# Mutating a minibinder against a PAS domain-containing protein

The target is a PAS domain-containing protein from Alphaproteobacteria, possibly just one domain of it.

Target sequence: MAQEAASIVDGGTAAWLVDGALPANVHSRLHWAYNYWRGKCGARAWPLREAIDPLDFPRDALPATFILERLEAEDDYQVRLAGELYSQLYGREVTGLRATDLIPRDGEGGAVYQDFADSLAHGRPVLRTGWMNWRPEGVRIPYQRILLPVGLGCERADILIGIGVVFGLDGRLRY

Its site has a nonpolar middle, formed by helix residues P54, L55 and L62 and strand residues I67 and L81. Around these lie acidic D53, D56, E84 and E93 and basic R49, R59 and R80.

The starting binder has 71 residues and three helices: MDPNDAVVSGNYTPEEKLTILVKVLREDMAQAKEDYYELGAITKEEFKEIISSAKAAIKLLKKILIDWHLN

Structure prediction before any mutation:
Amino acid sequence: MAQEAASIVDGGTAAWLVDGALPANVHSRLHWAYNYWRGKCGARAWPLREAIDPLDFPRDALPATFILERLEAEDDYQVRLAGELYSQLYGREVTGLRATDLIPRDGEGGAVYQDFADSLAHGRPVLRTGWMNWRPEGVRIPYQRILLPVGLGCERADILIGIGVVFGLDGRLRY
Amino acid sequence: MDPNDAVVSGNYTPEEKLTILVKVLREDMAQAKEDYYELGAITKEEFKEIISSAKAAIKLLKKILIDWHLN
């Protein structure tokens, strides 16, 4: 536990498309999320929205869950749902806002938008580890997050379910 | 296993799931009140955090019913 958290903090920020198993050293919440998502795919590359029920999510995962809908015409994302972690991190209620209300497109925020785009374009989860470092006024915090693509229909993934894990600098789980 | 596992293993409507989950969260808050006021088993800060988190969870669960299932 302390070593796992220290490895997360010591590593640089990284993101990648998930193909196969998650790294063993990410938090068990993310393993749960990935296995849940995979179980709902069936024969499809990603699950349909109707296969997913956030009421089934573990109690400790819901506060760290967010759901984005792609706004293709506007090249943006709308926050459809967000657990309390995100209102605390951004200092405001975030449900109903656009991603561009919260995350700058330039600088370190650009990598976050690339994660969104990569996950949807490939129809595969994206895992990010390291630091939450894109909030303009926020202190950098150690965190892990998985993005899970979901589709309203069969043609493309257009929904992202994100589940995060936030640690203190002491390596203990904070969210 | 936590109460979410019971909800997942049952064949419940979304409204029934919400009822079960809210009941569990309200029981958690009642236990925290007993732990703090009657037993002195938790600190004031722990008590405030438990109550705040449970209320936020109830609010989110209601939003899920409305925004995910009914919308």
């Amino acid at each position: 536990m302390a070593q796992e958290a220290a490895s997360i903090v010591d590593g640089g920020t990284a993101a990648w498309l998930v193909d196969g198993a998650l790294p063993a050293n990410v938090h068990s919440r993310l393993h749960w999320a990935y296995n849940y998502w995979r179980g709902k795919c069936g024969a499809r590359a990603w699950p349909l929205r109707e296969a997913i029920d956030p009421l089934d999510f573990p109690r400790d995962a819901l506060p760290a869950t967010f759901i984005l809908e792609r706004l293709e015409a506007e090249d943006d994302y709308q926050v459809r749902l967000a657990g309390e972690l995100y209102s605390q991190l951004y200092g405001r209620e975030v449900t109903g806002l656009r991603a561009t209300d919260l995350i700058p497109r330039d600088g370190e925020g650009g990598a976050v938008y690339q994660d969104f785009a990569d996950s949807l374009a490939h129809g595969r989860p994206v895992l990010r580890t390291g630091w939450m470092n894109w909030r303009p006024e926020g202190v950098r915090i150690p965190y892990q997050r998985i993005l899970l693509p979901v589709g309203l229909g069969c043609e493309r993934a257009d929904i992202l379910i994100g589940i995060g894990v936030v640690f203190g600098l002491d390596g203990r789980l904070r969210y | 296993m936590d109460p979410n596992d019971a909800v997942v293993s049952g064949n419940y409507t979304p409204e029934e799931k919400l009822t079960i989950l809210v009941k569990v969260l309200r029981e958690d808050m009642a236990q925290a009140k007993e732990d703090y006021y009657e037993l002195g088993a938790i600190t004031k800060e722990e008590f405030k955090e438990i109550i705040s988190s449970a209320k936020a969870a109830i609010k989110l669960l209601k939003k899920i019913l409305i925004d995910w299932h009914l919308n």

All structures and binding effects described here are computed predictions, with no measurements behind them. Each trial mutates the baseline, meaning the best binder so far, and its mutations are kept only if the variant improves on it.

## Trial 1: A56→I, L60→R and I64→E

In the prediction, A56→I, L60→R and I64→E together appear to compromise binding severely. The original residues line helix 3: A56 rests against target E84, L60 against target L62, and I64 among target P54, L55 and L81. The variant cannot be placed reliably. Putting two charges on a nonpolar surface is a likely cause, though no mutation is isolated. The starting design remains the baseline.

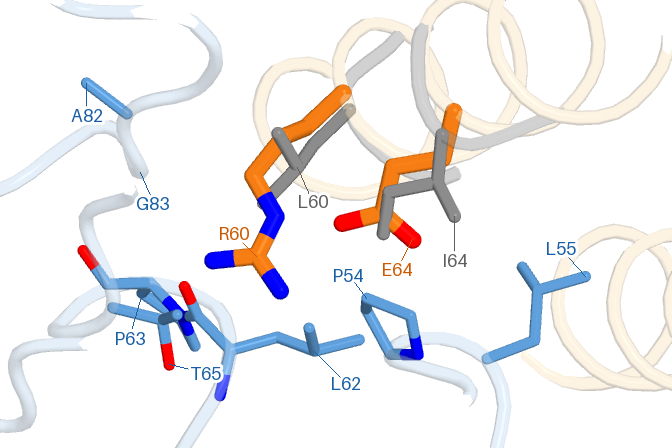
I64→E and L60→R overlaid on the earlier design's pose, with old side chains gray, new ones orange, and target residues including P54, L55 and L62 blue. Here and below, any dashes link polar atoms that lie close in one sampled model; the discussion ignores those that don't recur across predictions.

## Trial 2: L60→F

One would expect the L60→F variant to bind about as tightly as the baseline. Leucine meets only target L62, while the larger ring also reaches target L81, A82 and G83. There appears to be room for an aromatic group, but the broader contact brings no clear benefit on its own. Leucine stays.

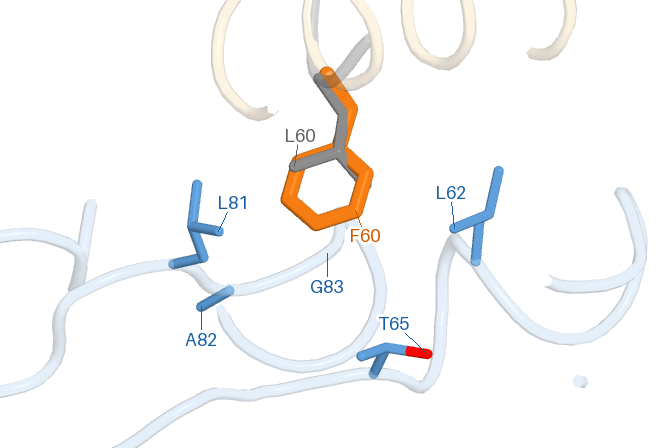
L60→F beside target L62, T65, L81, A82 and G83.

## Trial 3: K17→R and L61→V

With K17→R and L61→V, predicted affinity falls. On helix 2, arginine keeps lysine's salt bridges to target D53 and D56 and its contact with target L55, adding a hydrogen bond to that leucine's backbone. On helix 3, V61 touches target L55 just as L61 does. Binder V8 loses target D56, but contacts form elsewhere, so there is no clear explanation. Both mutations are dropped.

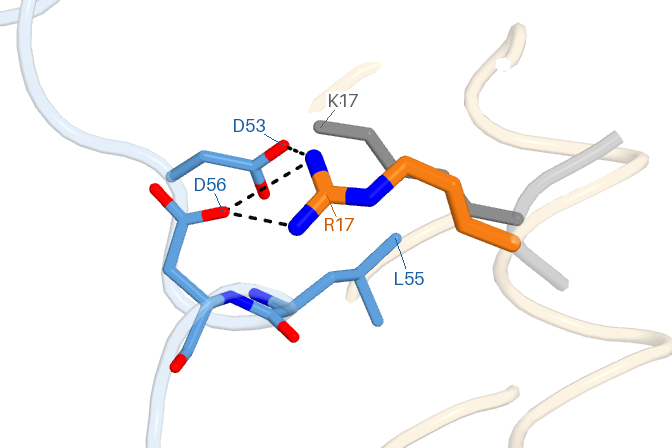
K17→R with target D53, L55 and D56.

## Trial 4: H69→A

Carrying H69→A, the binder forms a modelled interaction far weaker than the baseline's. Near the end of helix 3, histidine lies against target D53 and hydrogen-bonds to it. Alanine's methyl group cannot make that bond, and no dependable binding mode emerges, suggesting that this polar contact is an anchor. H69 is retained.

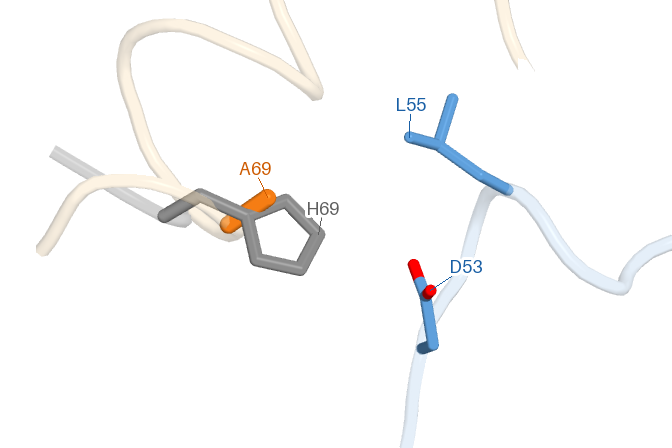
H69→A near target D53 and L55.

## Trial 5: H69→Q

In the H69→Q variant, the binder's predicted hold on the target is much weaker. Glutamine still hydrogen-bonds to target D53 but lacks the ring's packing against it, and binder L21 loses target L55. A hydrogen bond alone seems insufficient; histidine's shape or its ability to take a positive charge may matter. The baseline stands.

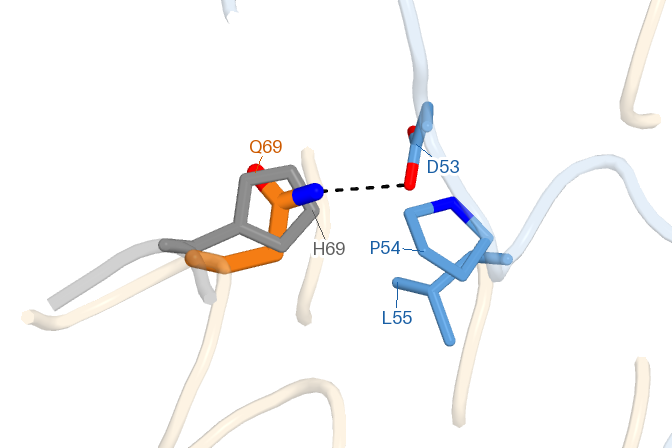
H69→Q with target D53, P54 and L55.

## Trial 6: V7→Y, P14→L and W68→K

As modelled, V7→Y, P14→L and W68→K appear to impair binding greatly. V7 on helix 1 and P14 on helix 2 only graze the target. W68 on helix 3, by contrast, nestles among target R49, I52, P54, I67 and L81 and hydrogen-bonds to the backbone of target I52. The variant has no trustworthy placement. Trading that broad ring for a flexible, charged chain is the likeliest cause, though untested alone. None is kept.

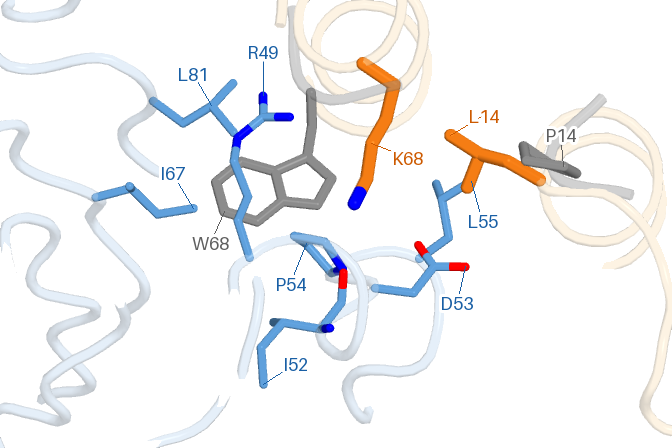
W68→K and P14→L overlaid on the earlier design's pose, with target R49, I52, P54, L55, I67 and L81.

## Trial 7: N4→F, S9→E and L60→F

The variant with N4→F, S9→E and L60→F is expected to bind more tightly than the baseline. On helix 1, F4 gives up asparagine's hydrogen bond to the backbone of target F57 but extends its packing from target P58 to R59 and L62. Position 9 makes no lasting contact before or after. F60 spreads beyond target L62 to T65, L81, A82 and G83.

Since L60→F alone is neutral, the gain plausibly comes from F4 or from the combination, with both rings covering target L62. All three mutations enter the baseline.

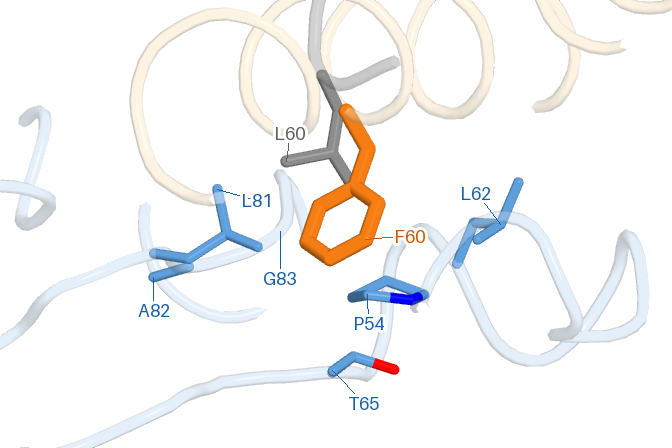
L60→F among target P54, L62, T65, L81, A82 and G83.

## Trial 8: A57→N and D67→E

With A57→N and D67→E, both on helix 3, computed affinity rises. Position 57 only brushes target L62 and P63 either way. E67 keeps aspartate's backbone hydrogen bond to target R80 and adds a salt bridge to it, a backbone hydrogen bond to target R49 and packing against target L81. Glutamate's longer reach may explain the gain, although binder D2 and K17 also gain salt bridges, to target R59 and D53 respectively. Both mutations carry forward.

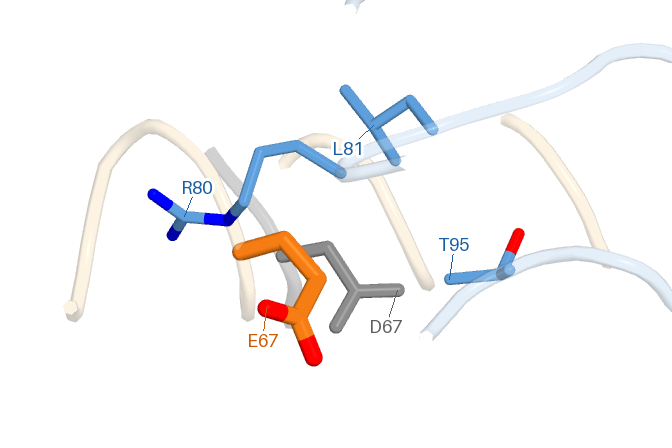
D67→E beside target R80, L81 and T95.

## Trial 9: D28→M and F60→E

Carrying D28→M and F60→E, the binder is predicted to interact more weakly than the baseline. On helix 2, methionine replaces a salt bridge to target R59 with simple packing. E60 hydrogen-bonds to the backbone of target E84 but loses the ring's contacts with target T65, L81 and A82. Either the missing charge pair or the reduced nonpolar cover could be responsible. Neither mutation is kept.

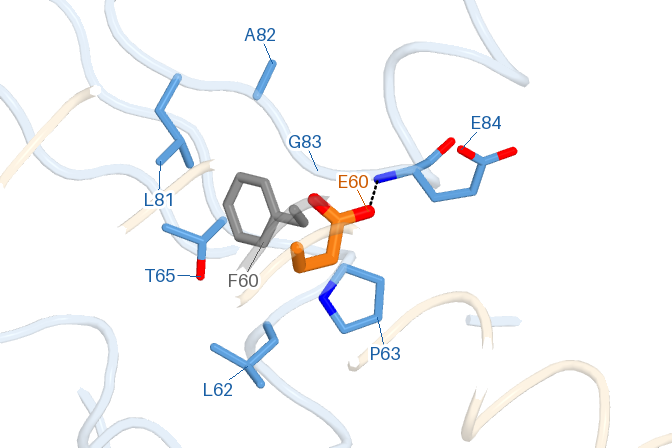
F60→E with target L62, P63, T65, L81, G83 and E84.

## Trial 10: E67→Q

In the E67→Q variant, the binder's modelled hold is essentially unchanged. Glutamine loses the salt bridge to target R80 and the backbone bond to target R49, but keeps the backbone bond to target R80 and the contact with target L81. Side-chain length may therefore count for more than charge here. E67 stays.

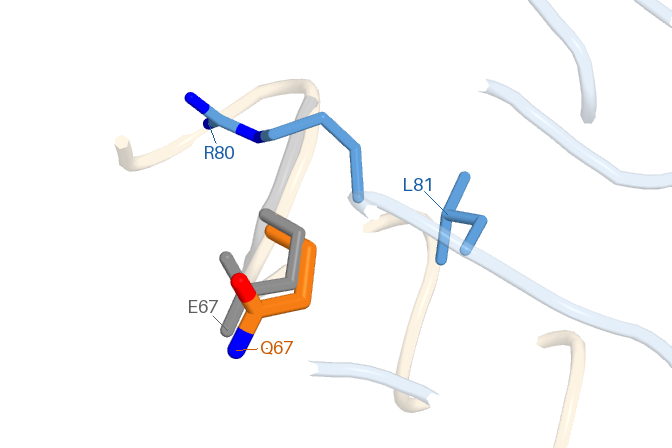
E67→Q next to target R80 and L81.

## Trial 11: F60→W and W68→I

By the calculation, F60→W with W68→I appears to undermine binding badly. Both original rings make broad contacts that include target L81, and no convincing complex forms after the exchange. Isoleucine probably cannot fill W68's space, and its side chain offers no hydrogen bond to target I52. Tryptophan might also crowd position 60. The baseline is unchanged.

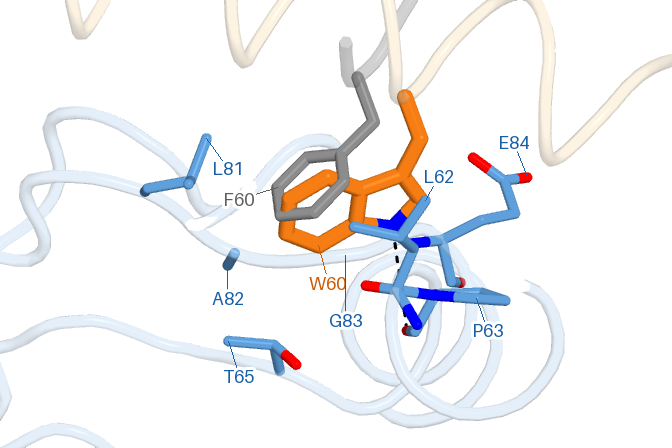
F60→W among target L62, P63, T65, L81, A82 and G83.

## Trial 12: D5→M, D28→Q and K63→W

One would expect the variant with D5→M, D28→Q and K63→W to bind far more weakly than the baseline. Position 5 on helix 1 leaves target P58, and Q28 only skims target R59, aspartate's salt-bridge partner. On helix 3, W63 trades a salt bridge with target E93 for packing against target L81 and T95, while binder I64 loses target L81. Lost charge pairs and disturbed packing may both contribute. All three are discarded.

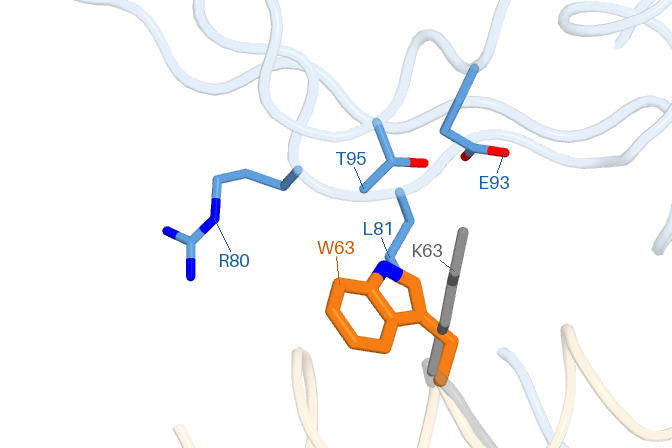
K63→W near target R80, L81, E93 and T95.

## Trial 13: F4→M and V7→T

With F4→M and V7→T, predicted affinity drops. F4 lies against target R59 and L62, and V7 lightly touches target L55; neither replacement holds a contact. Binder D2 also loses its salt bridge to target R59. This fits a role for the ring in seating helix 1, though V7→T may share the cost. F4 and V7 remain.

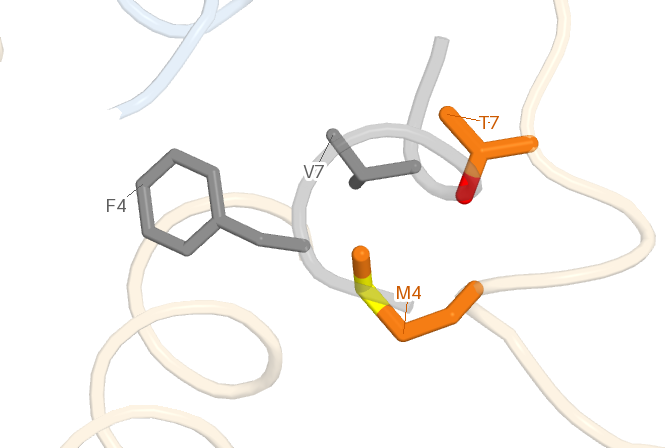
F4→M and V7→T, with the old binder overlaid on the new pose and no target residue near enough to draw.

## Trial 14: H69→R

Carrying H69→R, the binder forms a computed interaction that roughly matches the baseline's. A salt bridge to target D53 replaces histidine's hydrogen bond and packing. Set beside alanine and glutamine, this suggests that the aspartate favors a partner able to carry positive charge. The baseline keeps H69.

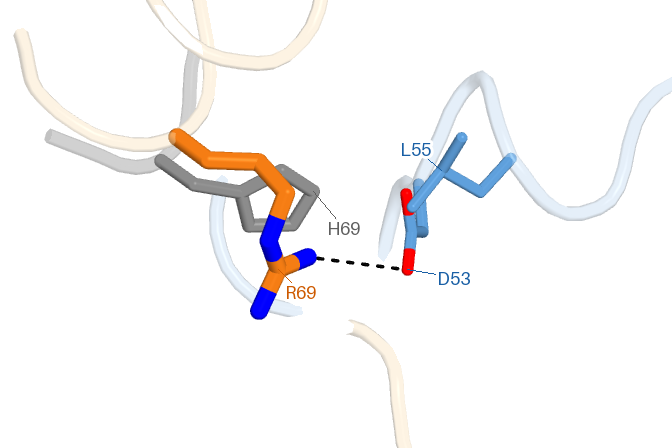
H69→R beside target D53 and L55.

## Trial 15: K63→R

In the K63→R variant, the binder's predicted hold is about the same. Arginine preserves the salt bridge to target E93 and adds a hydrogen bond to target T95. The added bond may be worth little because water competes for such polar groups. The mutation is not adopted.

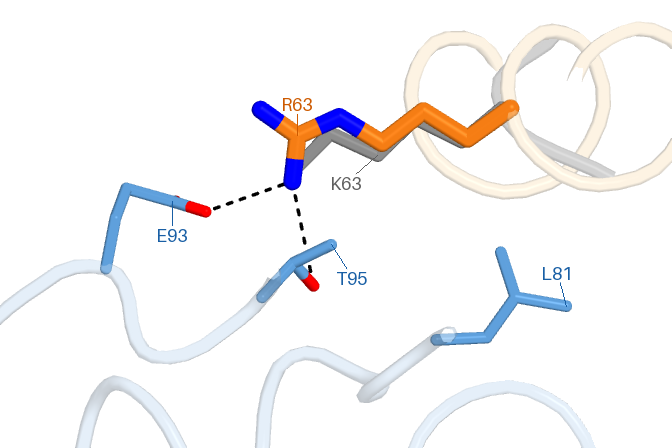
K63→R with target L81, E93 and T95.

## Trial 16: L21→I and E67→F

In the model, L21→I and E67→F appear to weaken binding sharply. On helix 2, isoleucine scarcely reaches target L55, where leucine packs. F67 retains the backbone bond to target R80 but loses the salt bridge, along with the contacts to target R49 and L81. Because L21's contact also disappears in neutral variants, a poorly fitting ring at position 67 seems the likelier cause. Neither is kept.

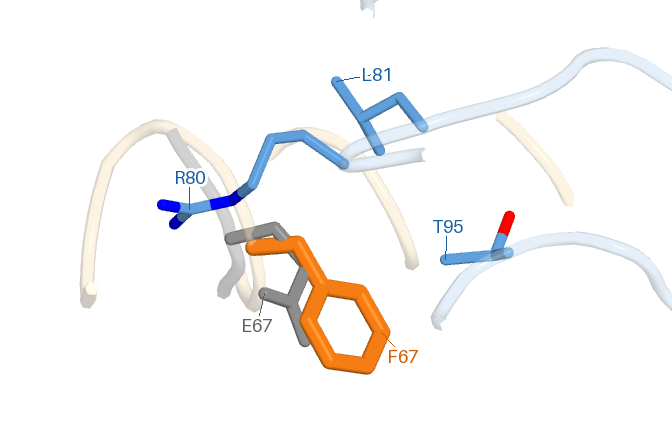
E67→F near target R80, L81 and T95.

## Trial 17: D5→R and K63→L

The variant with D5→R and K63→L is expected to bind about as well as the baseline. Position 5 loses target P58, and L63 exchanges the salt bridge to target E93 for contact with target L81. Binder K59 now pairs with target E93, perhaps compensating. Neither D5 nor K63 looks essential, which points to D28→Q or tryptophan's bulk in trial 12. The baseline stands.

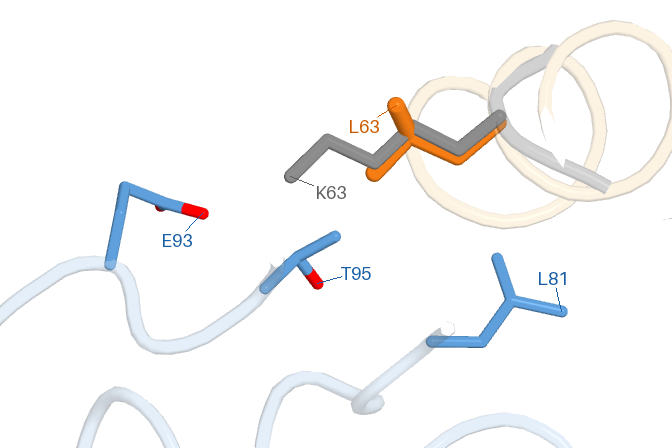
K63→L beside target L81, E93 and T95.

## Trial 18: V8→A

With V8→A, modelled affinity rises. On helix 1, alanine touches target D56 just as valine does, and the only other change is that binder L21 loses target L55. A smaller group may sit more comfortably beside the aspartate, but the contacts do not explain the gain. The mutation joins the baseline.

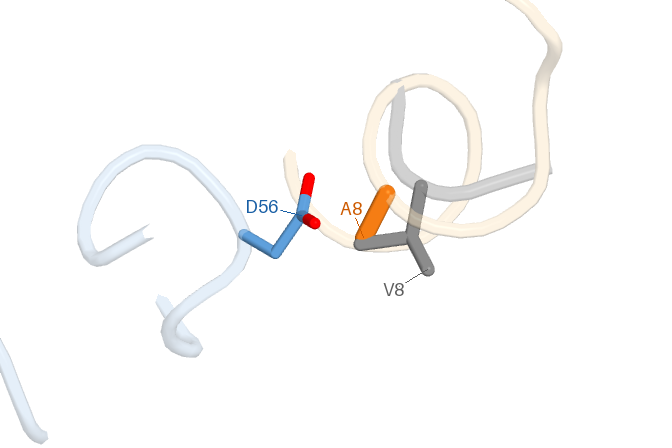
V8→A next to target D56.

## The final design: N4→F, V8→A, S9→E, A57→N, L60→F and D67→E

The best design overall comes from trial 18. It is predicted to bind far better than the starting design, and its interface is modelled with confidence.

Final sequence: MDPFDAVAEGNYTPEEKLTILVKVLREDMAQAKEDYYELGAITKEEFKEIISSAKANIKFLKKILIEWHLN

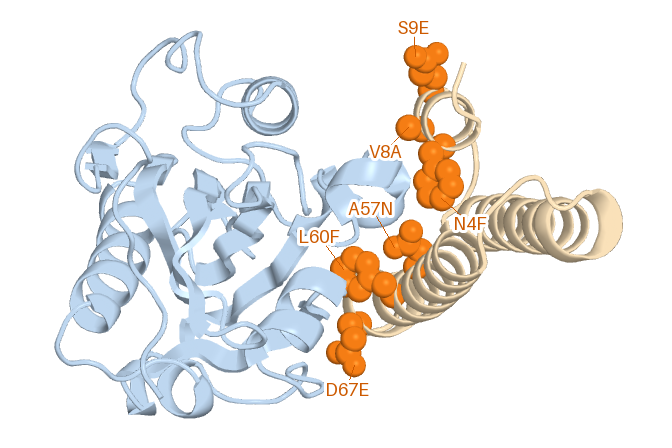
The whole final complex, with the target pale blue, the binder pale orange and side chains that differ from the start as orange spheres.

## What this target wants from a binder

The predictions favor a nonpolar face on helix 3: F60 over target L62 and L81, I64 against target P54, L55 and L81, and W68 among target R49, I52 and I67. On helix 1, they favor an aromatic ring at position 4 and a small side chain at position 8. Of these, only A8 shows its benefit in a single mutation.

Around that core, the preferred side chains complement the target's charges. Binder position 69 needs histidine or arginine facing target D53, and position 67 suits glutamate or glutamine beside target R80. The best model also pairs binder K17 with target D53 and D56, and binder D2 and D28 with target R59. Position 63 accepts lysine, arginine or leucine.

The predictions argue directly against alanine or glutamine at binder position 69. With less certainty, since the mutations come in groups, they disfavor charges at 60 and 64, replacing W68 or D28, and large rings at 63 and 67.